The target was a type II toxin-antitoxin system HicA family toxin from Leptospira.

Target sequence: MSSFNTKEMMSSLVRKGFVEQPARDHHFYFFYYKGKKTNIFTKISHGSDYKEYRDRLFSSVKKQLRFKTNEDLKKFSECTFTEEQYIKLLQEEGLIENDENSSLDPSH

Starting binder sequence: DDDDDDIDELLNQFLQAVVDVMFNRDFSLVQRAIKLYEELIRALEEEGDDDAEEWIEDVFKDFLAAVMANQ

All structures and binding outcomes here were predicted computationally, and none was measured.

## Step 1: L11I+V19A+A66E

With L11I+V19A+A66E, the binder was predicted to form its complex more readily than the starting design, and this variant became the reference. In the binder's first helix, I11 packed on target R56 as leucine had, while the smaller A19 kept target F30 and F41 but lost F28. In the third helix, E66 formed a salt bridge with target R24, where alanine had made no steady contact. That charge pair may have helped, but no mutation was tested alone.

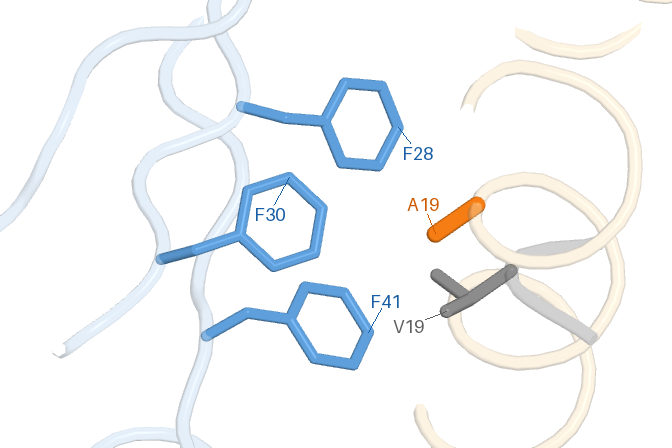
V19A beside target F28, F30 and F41, with the old side chain gray, the new one orange and target residues blue. The close-ups each come from a single predicted structure, whose polar contacts are dashed; the text follows the consensus of the predictions, so the two can differ.

## Step 2: L15P

L15P was a predicted regression from the reference and was discarded. Binder L15 had packed on target F41, whereas the proline variant could not be placed confidently on the target. Proline lacks a backbone amide hydrogen and probably disturbed the first helix.

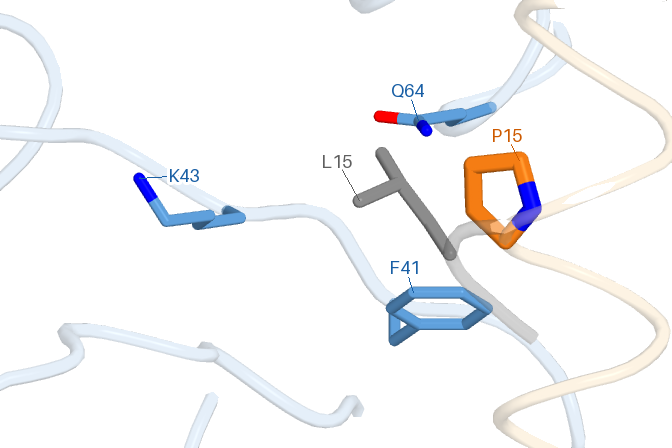
L15P with target F41, K43 and Q64.

## Step 3: W55L

W55L likely favored complex formation and was carried forward. In the binder's third helix, tryptophan had lain against target Y50, L57 and S60. Leucine kept Y50 and L57 and exchanged S60 for Y53, while binder D8 came to rest on target R56 and S59. The smaller side chain may have let the helices settle better, although binder D49 lost its salt bridge to target R56.

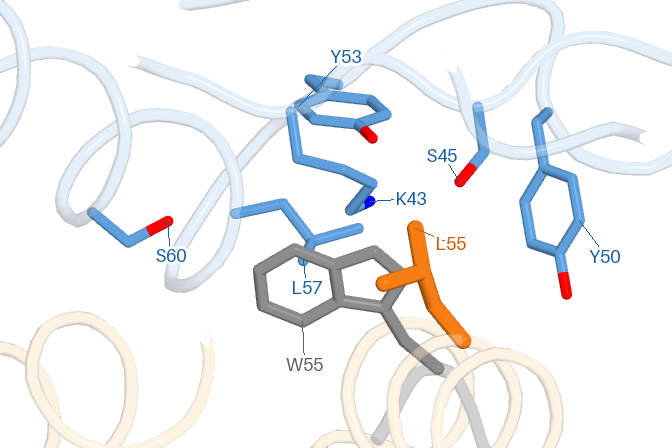
W55L among target K43, S45, Y50, Y53, L57 and S60.

## Step 4: V59L

With V59L, the binder's modelled hold tightened, giving a new reference. Valine had touched target H26 and K43; leucine touched only H26. One helical turn along, binder D62 traded its packing on H26 for a salt bridge with target R24. The gain may have reflected that shift or leucine's greater preference for helices.

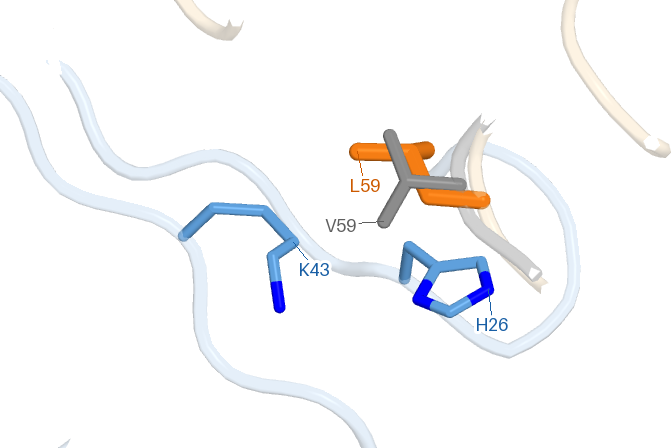
V59L near target H26 and K43.

## Step 5: E54N

Computed binding was essentially unaltered by E54N, and the reference stood. Binder E54 had sat near the like-charged target D49, whereas asparagine merely grazed target Y50. Removing the repulsion brought no evident benefit, perhaps because water already screened it.

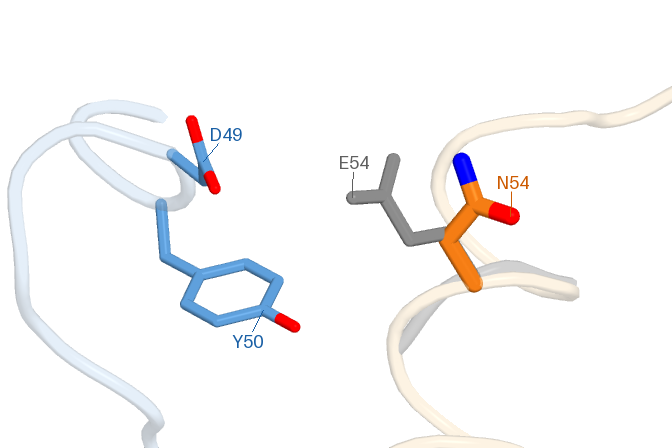
E54N near target D49 and Y50.

## Step 6: F23L

With F23L, the complex was expected to form less readily, so phenylalanine stayed. Both side chains packed from the first helix onto target strand residues Q21, F28 and F30. A flat aromatic ring probably covered this patch more fully than leucine could. Farther away, binder D49 also lost a hydrogen bond to the backbone of target R56.

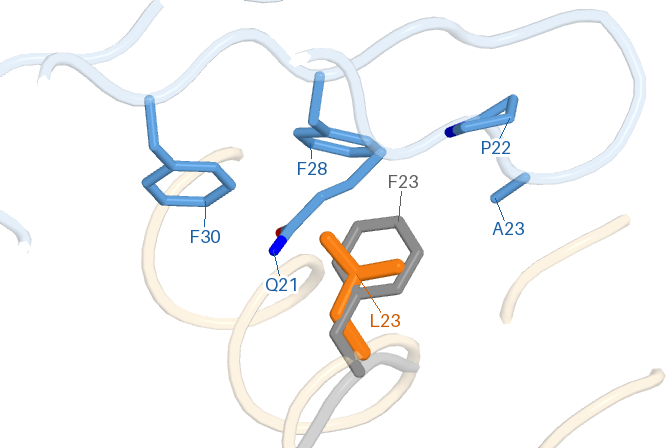
F23L against target Q21, P22, A23, F28 and F30.

## Step 7: D8V+Q16R+F63V

D8V+Q16R+F63V fell below the reference in the predictions and was set aside. Binder V8 still packed on target R56, S59 and K63, but lacked aspartate's salt bridge to R56 and hydrogen bonds to S59 and the S60 backbone. Binder Q16 had rested on target F41; arginine instead hydrogen-bonded to the backbone of target N39 and approached the like-charged target R66. Binder position 63 made no steady contact either way, though losing its ring could have affected the fold. The three effects could not be separated.

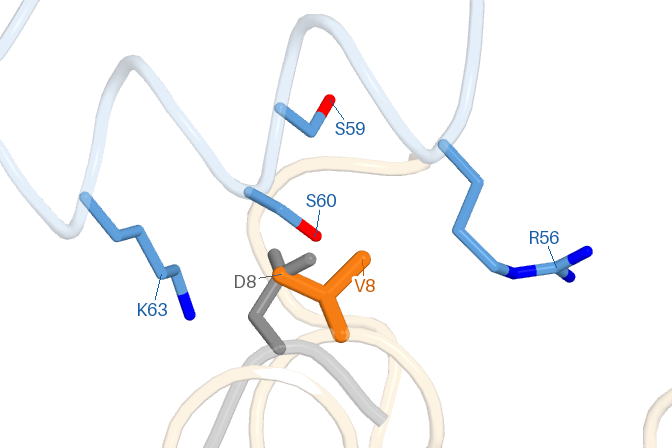
D8V beside target R56, S59, S60 and K63.

## Step 8: A52F

A52F likely disfavored complex formation by a wide margin and was dropped. Phenylalanine in the third helix touched target R56 and L57, just as alanine had, but binder D8 lost its packing on target R56, S59 and S60. The bulky ring seemed to crowd the site and push the first helix away.

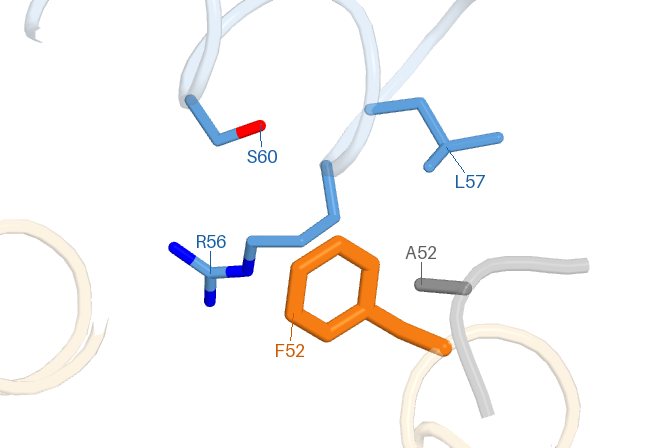
A52F with target R56, L57 and S60.

## Step 9: L15Q+L55N+D58S

With L15Q+L55N+D58S, the predicted hold grew firmer, and all three entered the reference. Binder Q15 retained leucine's packing on target F41 and K43 but lost F28. Binder L55 had packed on target S45, Y50, Y53 and L57; asparagine kept L57 and hydrogen-bonded to K43 and S45. Binder S58 preserved aspartate's hydrogen bonds to target H26 and Y50, and binder N12 gained contacts with target F41 and Q64. Polar partners plausibly suited the target's lysine and serine, though no single mutation could be credited.

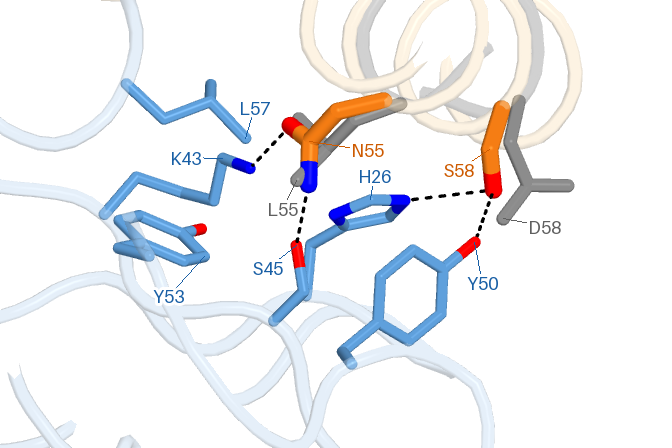
L55N and D58S among target H26, K43, S45, Y50, Y53 and L57.

## Step 10: F23L+D51E+N55L

Much weaker binding was computed for F23L+D51E+N55L, which was rejected. The binder adopted a different pose. Its residue 23 left the aromatic patch for target G94, and L55 occupied target Q21, F28 and F30, abandoning asparagine's bonds to K43 and S45. Binder residue 51 moved from the edge of target L57 to A23. Weakening two anchors together may have allowed the rearrangement.

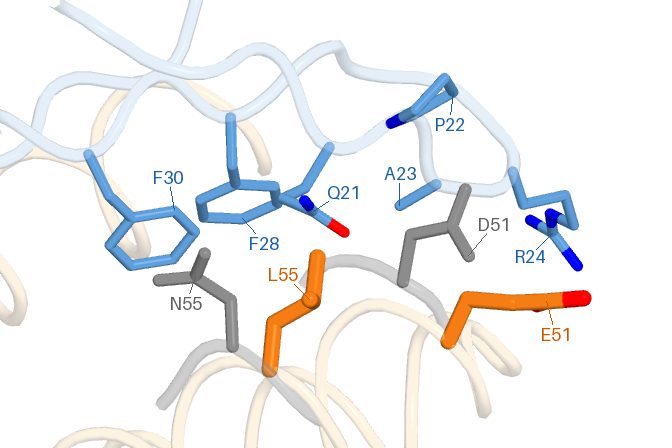
N55L and D51E with target Q21, P22, A23, R24, F28 and F30, the old binder laid onto the new pose.

## Step 11: Q13E+Q16R+D51E

With Q13E+Q16R+D51E, the complex was predicted to form about as readily, and the reference was retained. Binder position 13 had no steady partner before or after, and position 51 only brushed the target. Binder R16 kept glutamine's packing on target F41 and added a hydrogen bond to the backbone of target N39, without a net gain for the set.

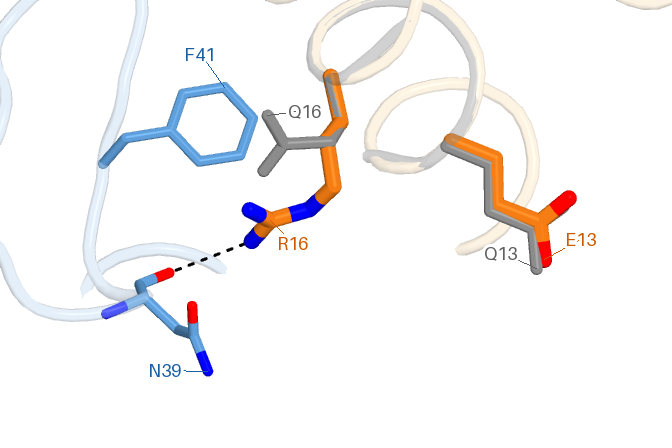
Q16R and Q13E with target N39 and F41.

## Step 12: D8V+F23L+S58D

D8V+F23L+S58D marked a large predicted regression and was not kept. Binder V8 lost the salt bridge to target R56 and the hydrogen bond to S59. Binder L23 no longer reached target P22 and A23, and binder D58 bonded to target Y50 but not H26. F23L had been unfavorable alone and probably contributed here.

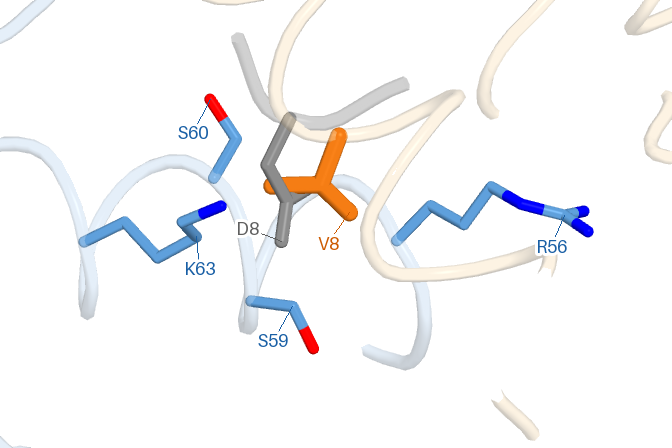
D8V near target R56, S59, S60 and K63.

## Step 13: E9A

E9A likely disfavored complex formation strongly, leaving the reference in place. Neither glutamate nor alanine at this first-helix position touched the target steadily, yet the pose changed. The contacts did not explain the result.

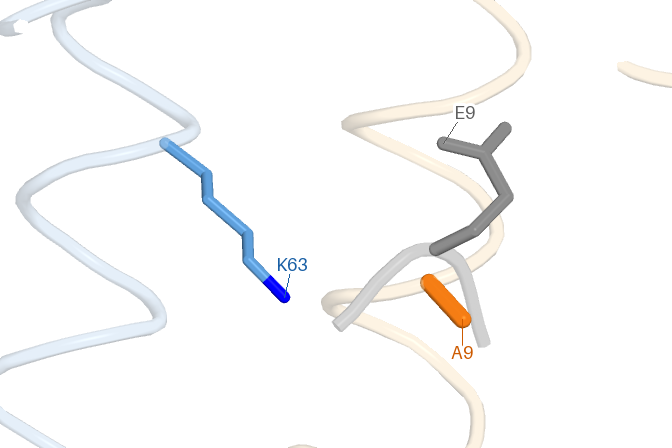
E9A with target K63.

## Step 14: D8V

With D8V alone, the modelled hold was about the same, and aspartate was kept. Valine packed on target R56, S59 and S60 without the salt bridge or hydrogen bond, while binder N12 gained a hydrogen bond to target S60. Other acidic binder residues around R56 may have made this one dispensable. D8V by itself therefore seemed insufficient to explain steps 7 and 12.

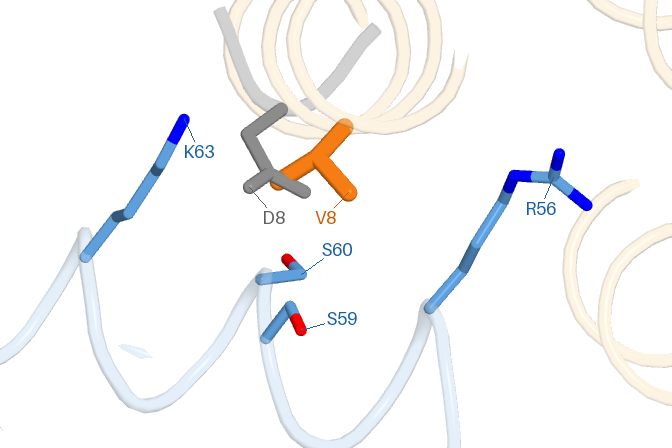
D8V against target R56, S59, S60 and K63.

## Step 15: E9Q+A19M+M22G

Far weaker binding was computed for E9Q+A19M+M22G, which yielded no reliable placement and was discarded. In the reference, binder E9 had lacked a steady partner, A19 had touched target F28, and M22 had touched target A23. Methionine might have crowded the aromatic patch and glycine loosened the helix, but position 9 had also proved sensitive, so the cause remained open.

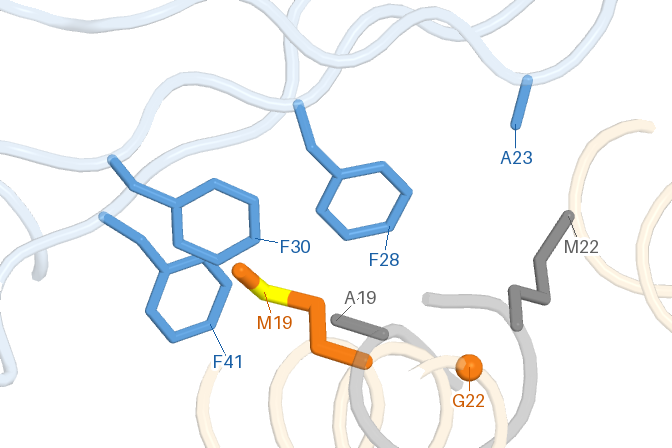
A19M and M22G with target A23, F28, F30 and F41, the variant laid onto the earlier design's pose.

## Step 16: E54G

With E54G, the complex was expected to form much less readily, and the reference stood. The pose changed, although binder position 54 had no steady target contact before or after. Since asparagine had been tolerated earlier, glycine's flexibility in the third helix was a more plausible cause than the lost charge.

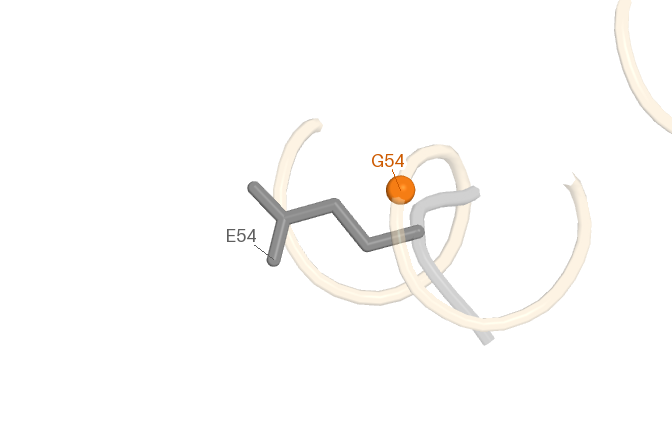
E54G, with the old binder laid onto the new pose and no target residue close enough to draw.

## The resulting complex

The best design was the reference from step 9, carrying L11I+L15Q+V19A+W55N+D58S+V59L+A66E. It was predicted to bind far better than the start, with a confidently modelled interface.

Final binder sequence: DDDDDDIDELINQFQQAVADVMFNRDFSLVQRAIKLYEELIRALEEEGDDDAEENIESLFKDFLAEVMANQ

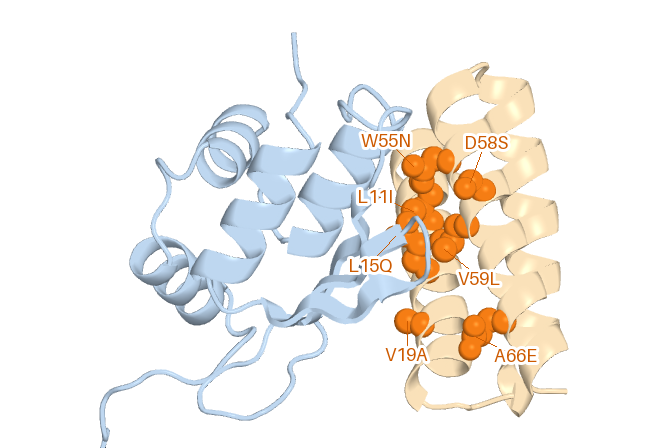
The whole final complex, with the target pale blue, the binder pale orange and side chains differing from the start as orange spheres.

The predictions favored an aromatic ring at binder position 23, covering target Q21, F28 and F30, with a small alanine nearby at 19. Around target R56, they favored a small residue at binder position 52, accompanied by packing from I7 and I11 and salt bridges from D4, D8 and E47, though D8 was replaceable. At binder position 55, leucine was preferred to tryptophan, and the best combination placed asparagine there to bond with target K43 and S45. That combination also put binder Q15 against target F41 and K43, and binder S58 within bonding reach of target H26 and Y50. Beside H26, leucine was preferred to valine at binder position 59.

The predictions argued against bulk at binder position 52, loss of the ring at 23, and helix-breaking residues such as proline at 15 or glycine at 54. They also favored leaving binder E9 alone, even though it had no steady contact with the target.